The target is a polyketide cyclase from Actinomycetota: MASLRHERQVDAPADFVWAVIRDPASIPAWFPGIVSCTVEGTRRTIRTATGLEIPEEILVSDALLRRFAYRITAPLYELHVGTIDVFALDSHSSLCVYGTTALPDTLALIVAGATKGALEEIARLAETSYHQATE

The starting antibody Fv, with heavy (H:) and light (L:) chains each numbered sequentially: VH: EVHLVESGGGLVQPGRSLRLSCAASGFEILLYNMHWVRQAPGKGLEWVSDIQLISDKKGYADSVKGRFTVSRDNAKNSLYLQMNSLRGEDTAIYYCAKNSGGIFGSDGLAMDVWGQGTTVTVSS VL: DIQMTQSPILLSASVGDRVTITCRASQSIGNNLNWYQQRTNGSPRLLIYAASKLQSGVPSRFSGSGSGTDFTLTINSLQPDDEADYYCQQGDVDFRWTFGAGTRLEIK

Modelled complex:
């Protein structure tokens, strides 16, 4: 079992980061390689650029804590939990943390590479939105 | 360190069968779309078959559909092409190729690693 | 099926030249176009993916452009080792993977 974590200081307030991720349907906009998804209640099915459809369950969407958590329910993962946490550092900056715990280890490493790219895109979108709002 | 090695080519008579193998190292074959591509003597590249990562969905060129079967063995990290009812026009070098797109495909969708090829000659 | 038409079939040029090879798809493929090089007795090698993105380890004198139906591979400052066959290929998973017929580049 692998448990991996990426973190990025973001030059935008925490609410700008949270706005990028809080809607489960928004994932194609910030997760590289996800081209579309459907959401029905707490269930989400993503479609990858390679044509693969991956079912997921939304576990946590807490606007007070700014925590989003989900799991991949496809049988290729024996276990998967993904977590995004957003912490305010000050009025102009935040820390975004993207964690993955999964089995088998090989698939955990692949997802952790993908979540690192997603974290950088979340940061870029939040910073762009903030800079536009303050110009 | 990412390598593909084809084997199983040879001289066969028309109507006979042959099984090609492709051994992969440095990556897990289950996690990428995999292809067979052939090249007849003096000709260009012709896509033959693919197998989708994870799901085992398979595709074939019209020229081989019904005669060729692609498969993989994840435990052996190997790709196979079963070629039945061989014809003269199947004479070619057969390459296996790895697609660059992993589970998410964020690095594009291209054949980024190729083997050295194995030669199939179908002749009386 | 999407047909890929390459031109020219044969191109002869000198070291240092700038050369272009074109590829036309029978219908729009967005930017889902890849370029490969194959030297004599060698396996194909990926040069360009997504129409314009340079594969890791490929010299920057190779570049790709275009979208939709019309695509171009450009080789700036031709080198002797660039003598090869070049193939375009459409790379959308929703279509069959089709190659152009190829362009042979000869160095004078």
């Amino acid at each position: 079992m692998a448990s991996l974590r990426h973190e990025r200081q973001v030059d935008a307030p925490a609410d700008f980061v949270w706005a990028v991720i809080r809607d489960p349907a928004s994932i194609p906009a910030w997760f590289p390689g996800i081209v579309s998804c459907t959401v029905e209640g707490t269930r989400r099915t993503i479609r990858t650029a390679t044509g693969l459809e991956i079912p997921e369950e939304i576990l946590v969407s807490d606007a007070l804590l700014r925590r989003f958590a989900y799991r991949i329910t496809a049988p290729l993962y024996e276990l998967h939990v993904g977590t995004i946490d957003v912490f305010a550092l000050d009025s102009h900056s935040s820390l975004c943390v993207y964690g993955t715990t999964a089995l088998p280890d090989t698939l955990a490493l692949i997802v952790a590479g993908a979540t690192k790219g997603a974290l950088e895109e979340i940061a870029r979108l939040a910073e762009t939105s903030y800079h536009q709002a303050t110009e | 360190e990412v390598h593909l090695v084809e084997s199983g080519g040879g001289l066969v008579q028309p109507g006979r069968s042959l099984r090609l193998s492709c051994a992969a190292s440095g990556f897990e074959i289950l996690l990428y779309n995999m292809h067979w591509v052939r090249q007849a003597p003096g000709k260009g590249l012709e896509w033959v078959s693919d197998i989708q990562l994870i799901s085992d969905k398979k595709g074939y060129a019209d020229s081989v559909k019904g005669r060729f079967t692609v498969s993989r063995d994840n435990a052996k990290n190997s790709l196979y092409l079963q070629m039945n009812s061989l014809r003269g026009e199947d004479t070619a070098i057969y390459y296996c190729a790895k697609n660059s797109g992993g589970i998410f495909g964020s690095d594009g969708l291209a054949m980024d690693v190729w083997g050295q090829g194995t030669t199939v000659t179908v002749s009386s | 099926d999407i047909q890929m038409t390459q031109s020219p079939i044969l191109l002869s040029a000198s070291v240092g030249d700038r050369v272009t090879i074109t590829c036309r798809a029978s219908q729009s493929i967005g930017n889902n176009l890849n370029w490969y090089q194959q030297r004599t007795n060698g396996s194909p090698r990926l040069l360009i993916y997504a129409a314009s993105k340079l594969q890791s380890g490929v010299p920057s004198r190779f570049s790709g452009s275009g979208s939709g139906t019309d695509f171009t591979l450009t080789i700036n400052s031709l080198q002797p080792d660039d003598e090869a066959d070049y193939y375009c290929q459409q790379g959308d998973v929703d279509f069959r993977w089709t190659f152009g017929a190829g362009t042979r580049l000869e160095i004078k």

All structures and binding outcomes here are computed predictions with no experimental backing.

## Round 1: H:G101R + H:I103L + H:L109Y

All three sites are in CDR-H3. H:Gly101 grazes target Thr50 and H:Leu109 packs against it, while H:Ile103 touches target Ile110 and makes backbone hydrogen bonds to Thr48 and Thr50. The verdict: probably a far worse binder. No reliable pose emerges. Two larger side chains may crowd Thr50, but the mutations cannot be judged separately.

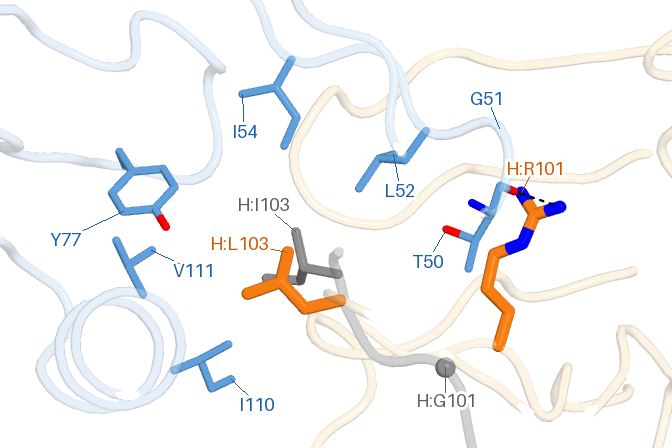
H:I103L and H:G101R near target Thr50, Leu52 and Ile110, with old side chains gray, new ones orange and target residues blue. Here and below, any dashes link polar atoms that lie close in one sampled model; the text goes by what most predictions agree on, which may be fewer bonds.

## Round 2: H:N33L + H:I103W

H:Asn33 in CDR-H1 only brushes target Thr50, and H:Ile103 lies against Ile110 on the target's helix. This pair is predicted to strongly disfavor binding, again leaving no trustworthy pose. Tryptophan may be too bulky here, or the polar asparagine may be missed.

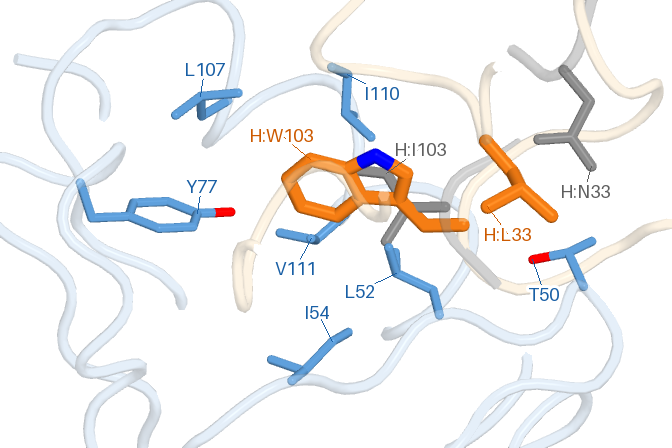
H:I103W and H:N33L with target Thr50, Leu52, Tyr77 and Ile110.

## Round 3: H:I54F + H:S106H

H:Ile54 in CDR-H2 rests on target Leu52 and Leu76, and H:Ser106 in CDR-H3 on target Pro32. With these mutations, the antibody is expected to bind more readily, and it becomes the parent.

Both rings keep the old contacts and add one: H:Phe54 reaches target Leu107, and H:His106 reaches Gly33. Phenylalanine plausibly covers the leucine patch more fully, though either mutation could supply the gain.

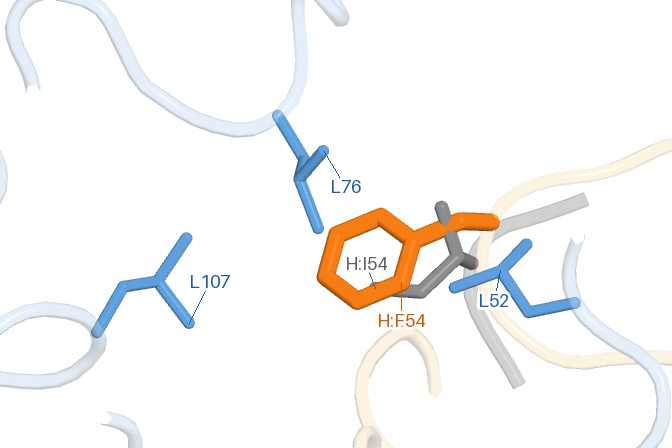
H:I54F with target Leu52, Leu76 and Leu107.

## Round 4: H:L53Q + H:L109N

H:Leu53 in CDR-H2 packs against target Leu52, and H:Leu109 against Thr50. Making both polar probably gives a worse binder, so the parent stays.

H:Gln53 hydrogen-bonds to target Thr50 and H:Asn109 to the backbone of Ala49, and both retain their packing. The contacts alone don't explain the decline. Perhaps the new bonds fail to repay the cost of stripping water from two amides.

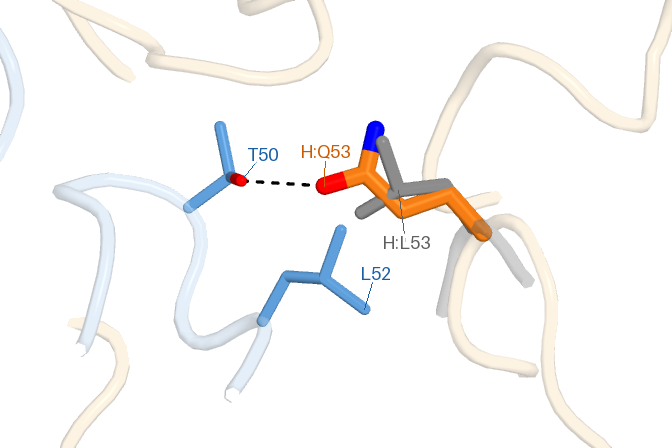
H:L53Q with target Thr50 and Leu52.

## Round 5: H:L53R + H:F104V + H:G105E

H:Leu53 sits on target Leu52, and H:Gly105 skims Gly33, Ala49 and Thr50. H:Phe104 in CDR-H3 nestles among target Phe31, Ile34, Thr48, Ile54, Val111 and Ala114. The model has these mutations strongly disfavoring binding.

The antibody docks differently, with H:Val104 on target Ala19 and Ser129, H:Arg53 grazing Asp23, and H:Glu105 finding no steady partner. Shrinking the aromatic anchor while adding two charges likely makes the original, largely nonpolar site untenable.

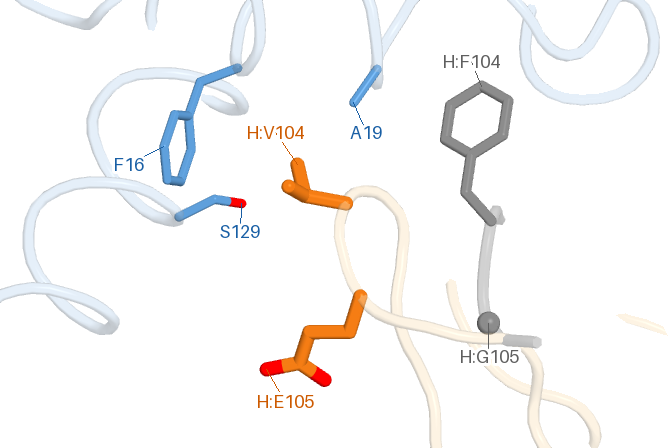
H:F104V and H:G105E with target Phe16, Ala19 and Ser129, the parent overlaid on the variant's pose.

## Round 6: H:E28L + H:G101Q + H:I103A

H:Glu28 in CDR-H1 has no steady contact, H:Gly101 grazes target Thr50, and H:Ile103 packs against Ile110. The mutant is predicted to bind less readily.

H:Leu28 and H:Gln101 merely brush target Thr106 and Thr50, respectively. H:Ala103 keeps both backbone hydrogen bonds but loses Ile110, and L:Val93 slips off Thr50. The lost nonpolar packing is a likely cost, although glutamine's bulk could also contribute.

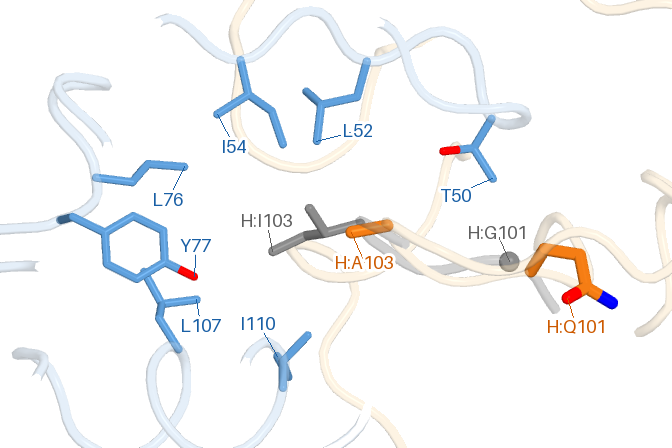
H:I103A and H:G101Q with target Thr50, Leu52, Leu76 and Ile110.

## Round 7: H:L53G + H:I103G + L:V93I

H:Leu53 and H:Ile103 cover target Leu52 and Ile110, while L:Val93 in CDR-L3 touches Thr50. The call is a far worse binder by prediction, with no dependable pose. The glycines remove two hydrophobic side chains and may loosen both loops, probably masking whatever the light-chain mutation does.

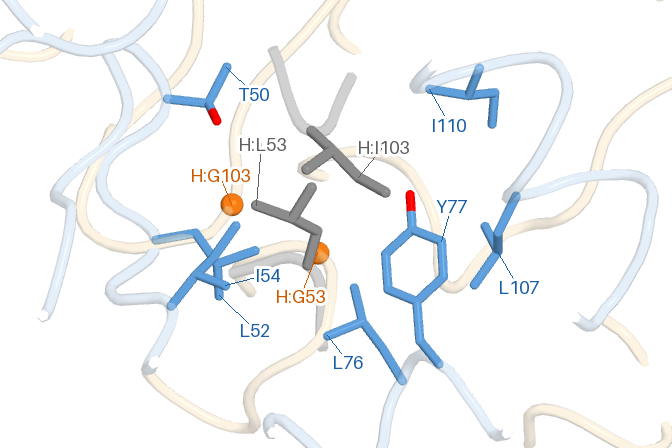
H:I103G and H:L53G with target Leu52, Leu76 and Ile110, the variant overlaid on the parent's pose.

## Round 8: H:L53F + H:G105F

H:Leu53 contacts target Leu52, and H:Gly105 lies close to the loop residues Gly33, Ala49 and Thr50. Two phenylalanines here are computed to work heavily against binding, and the model cannot settle on a pose. H:Gly105 may have no room for a ring, or its loop may need glycine's backbone freedom, but H:Phe53 is also a suspect.

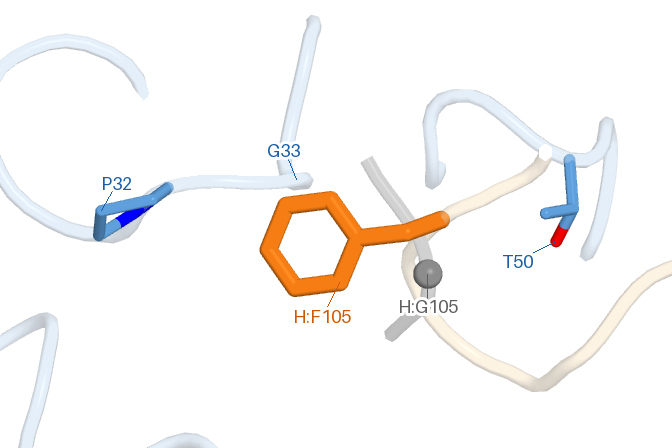
H:G105F with target Pro32, Gly33 and Thr50.

## Round 9: H:L31M + H:F54Y + H:G101Y + L:V93G

H:Leu31 in CDR-H1 brushes target Leu107 and Ile110, and H:Phe54 covers the three leucines. H:Gly101 grazes target Thr50, against which L:Val93 packs. This antibody is expected to bind far less readily.

H:Met31 packs on target Ile110, H:Tyr54 keeps all three leucines, and H:Tyr101 still only grazes Thr50. L:Gly93 loses its contact, and target Leu52 trades H:Leu53 for H:Ile103. These modest shifts hardly explain so large a drop. A hydroxyl among leucines or a poorly accommodated H:Tyr101 might.

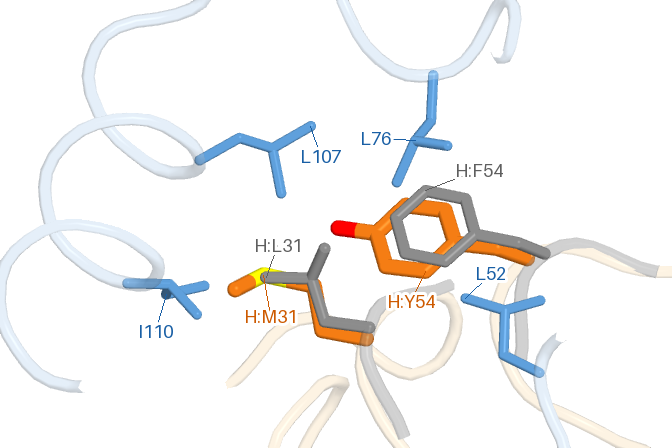
H:F54Y and H:L31M with target Leu52, Leu76, Leu107 and Ile110.

## Round 10: H:L53Q + H:G101A + H:L109N

H:Leu53 packs against target Leu52 and H:Leu109 against Thr50, which H:Gly101 just reaches. This is probably a better binder, and all three mutations enter the parent.

H:Gln53 again bonds to target Thr50 while touching Leu52, and H:Asn109 bonds to the Ala49 backbone. H:Gly102 and H:Ile103 give up their backbone hydrogen bonds, and H:Ile103 now packs on target Leu52 and Ile54.

Only H:G101A separates this design from round 4, so it makes the difference in this background. Since alanine still only grazes Thr50, I suspect its methyl group reshapes or stiffens CDR-H3.

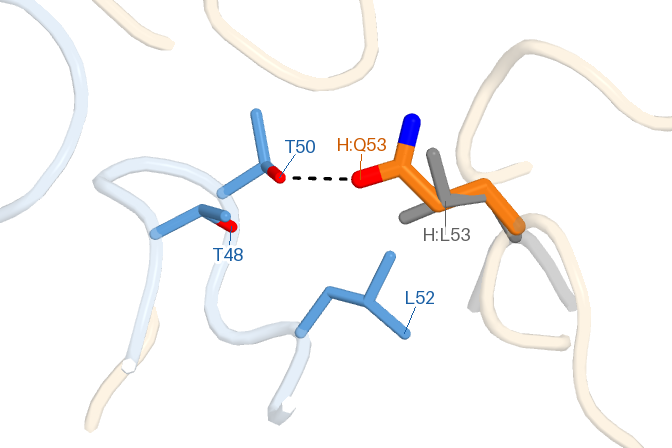
H:L53Q with target Thr48, Thr50 and Leu52.

## Round 11: H:K58P + L:G91S

Neither H:Lys58 in CDR-H2 nor L:Gly91 in CDR-L3 holds a steady contact with the target. The pair has a neutral predicted influence on binding, and the parent is unchanged. The replacements make no lasting contacts either, which probably explains why they are tolerated.

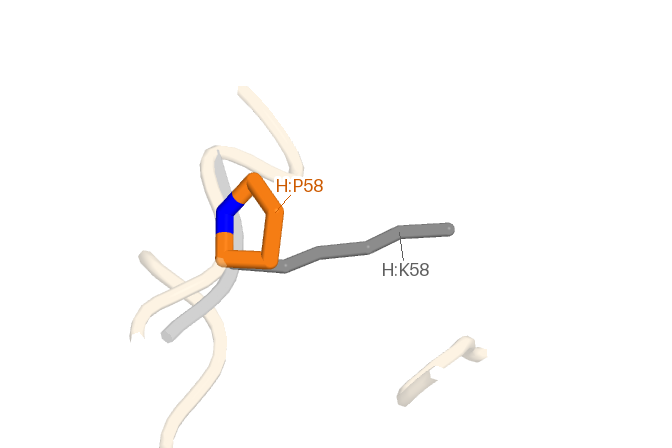
H:K58P, with no target residue near enough to draw.

## Round 12: H:Q53A + H:F54I

H:Gln53 bonds to target Thr50 and touches Leu52, while H:Phe54 spans Leu52, Leu76 and Leu107. With both trimmed, the antibody is predicted to bind much less readily, and no convincing pose remains. Isoleucine was workable at H:54 in the starting design, so the trouble may be losing glutamine's contacts and the ring together.

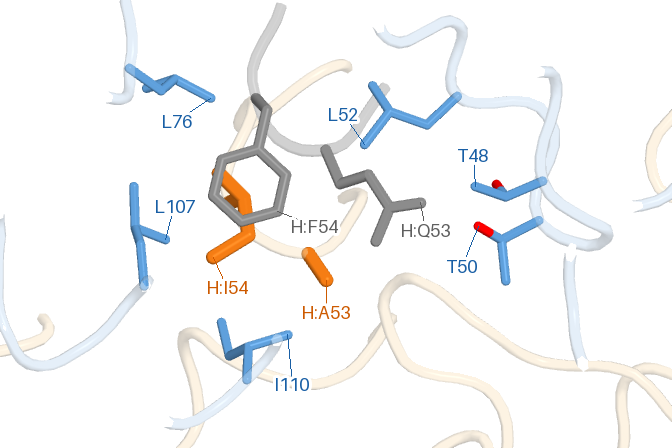
H:F54I and H:Q53A with target Thr50, Leu52, Leu76 and Leu107.

## Round 13: H:L31D + H:N33V + H:A101V

In the current parent, H:Leu31 packs on target Ile110, H:Asn33 hydrogen-bonds to the Thr50 backbone, and H:Ala101 brushes Thr50. The verdict: probably a worse binder.

H:Asp31 hardly reaches Ile110, and both valines pack against Thr50. H:Gln52 shifts its hydrogen bonding from target Gly51 to Thr50, and H:Gln53 moves its packing from Leu52 to Thr50. Extra contact with that threonine apparently cannot offset a charge beside the nonpolar helix and the loss of asparagine's bond.

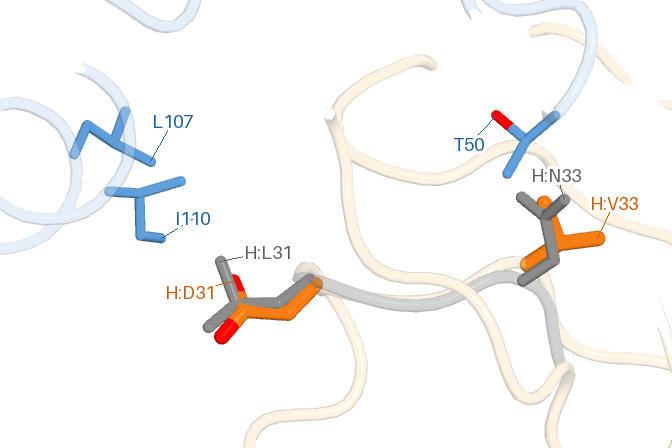
H:L31D and H:N33V with target Thr50, Leu107 and Ile110.

## Round 14: H:E28D + H:A101W + H:F104Y

H:Glu28 and H:Ala101 lightly touch target Thr106 and Thr50, respectively, and H:Phe104 fills its pocket. These mutations are modelled as strongly unfavorable for binding.

H:Asp28 loses contact, while H:Trp101 packs on target Gly33, Ala49 and Thr50. H:Tyr104 no longer touches Ile34 or Thr48, and H:Ile103 leaves target Leu52 and Ile54. Tryptophan may push the loop out of place, or the pocket may accommodate a hydroxyl poorly.

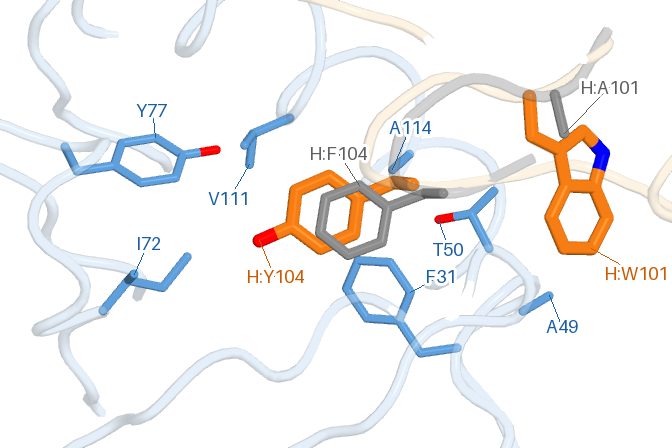
H:F104Y and H:A101W with target Phe31, Ala49, Thr50, Val111 and Ala114.

## Round 15: H:F54A + H:G105I + H:N109D

H:Phe54 covers the target's leucines, H:Gly105 skims Gly33, Ala49 and Thr50, and H:Asn109 bonds to the Ala49 backbone. The mutant is expected to bind far less readily and has no credible pose.

Each mutation could hurt. Alanine uncovers the leucines, isoleucine adds bulk in a probably tight spot, and aspartate's side chain cannot normally donate a hydrogen bond to a backbone carbonyl.

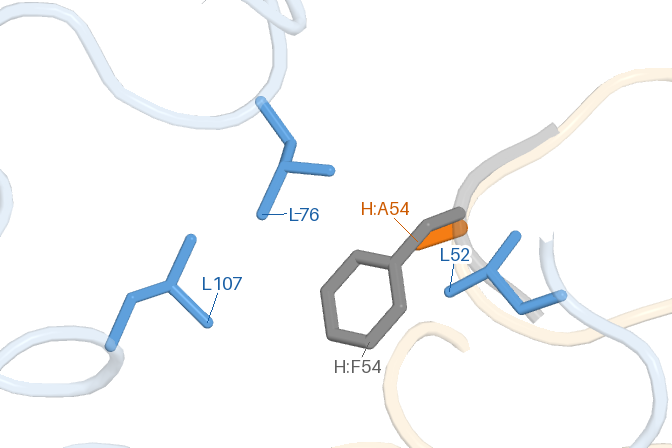
H:F54A with target Leu52, Leu76 and Leu107, the variant overlaid on the parent's pose.

## Round 16: H:L31M + H:K58P + H:I103L + L:G91S

H:Leu31 touches target Ile110, and H:Ile103 touches Leu52 and Ile54. H:Lys58 and L:Gly91 have no steady partners. This is probably a better binder, and all four mutations are kept.

H:Met31 packs on target Leu107, and H:Leu103 on Leu76 and Ile110. H:His106 regains Gly33 and L:Val93 adds Gly51, while H:Pro58 and L:Ser91 still make no steady contact.

Those last two were neutral in round 11, so the gain likely comes from methionine, leucine or both fitting the hydrophobic surface better. Each also appeared in a poorly scoring combination (rounds 9 and 1), which shows why a failed set need not condemn every member.

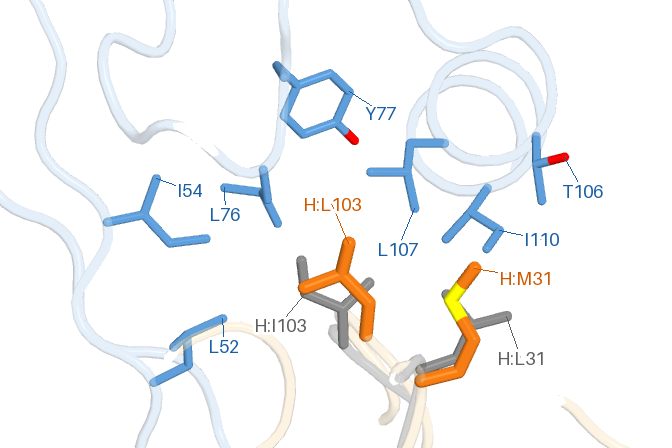
H:I103L and H:L31M with target Leu76, Leu107 and Ile110.

## What this target wants

The round 16 design is the best overall, with a confidently modelled interface and far better predicted binding than the start: VH: EVHLVESGGGLVQPGRSLRLSCAASGFEILMYNMHWVRQAPGKGLEWVSDIQQFSDKPGYADSVKGRFTVSRDNAKNSLYLQMNSLRGEDTAIYYCAKNSAGLFGHDGNAMDVWGQGTTVTVSS VL: DIQMTQSPILLSASVGDRVTITCRASQSIGNNLNWYQQRTNGSPRLLIYAASKLQSGVPSRFSGSGSGTDFTLTINSLQPDDEADYYCQQSDVDFRWTFGAGTRLEIK

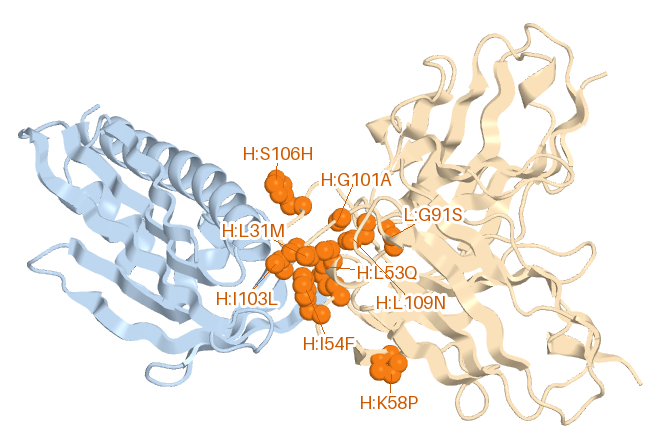
The final complex, with the target pale blue, the antibody pale orange and side chains that differ from the start as orange spheres.

The predictions favor hydrophobic side chains at two sites. H:Phe104 fills the pocket formed by target Phe31, Ile34, Thr48, Ile54, Val111 and Ala114. H:Phe54, H:Leu103 and H:Met31 share the patch of target Leu76, Leu107 and Ile110.

Around the target's Ala49 to Leu52 stretch, they favor neutral hydrogen-bonding amides at H:Asn33, H:Gln52, H:Gln53 and H:Asn109, the last two paying off only once H:Ala101 is present. At the edges, H:His106 covers target Pro32 and Gly33, L:Val93 packs on Thr50 and Gly51, and L:Asp94 forms a salt bridge with Arg47.

The predictions disfavor anything larger than alanine at H:101, replacing H:Gly105, very small or very bulky residues at H:103, and new charges or hydroxyls against the hydrophobic sites. These mutations all came in combinations, so each warning is an inference from the overall pattern.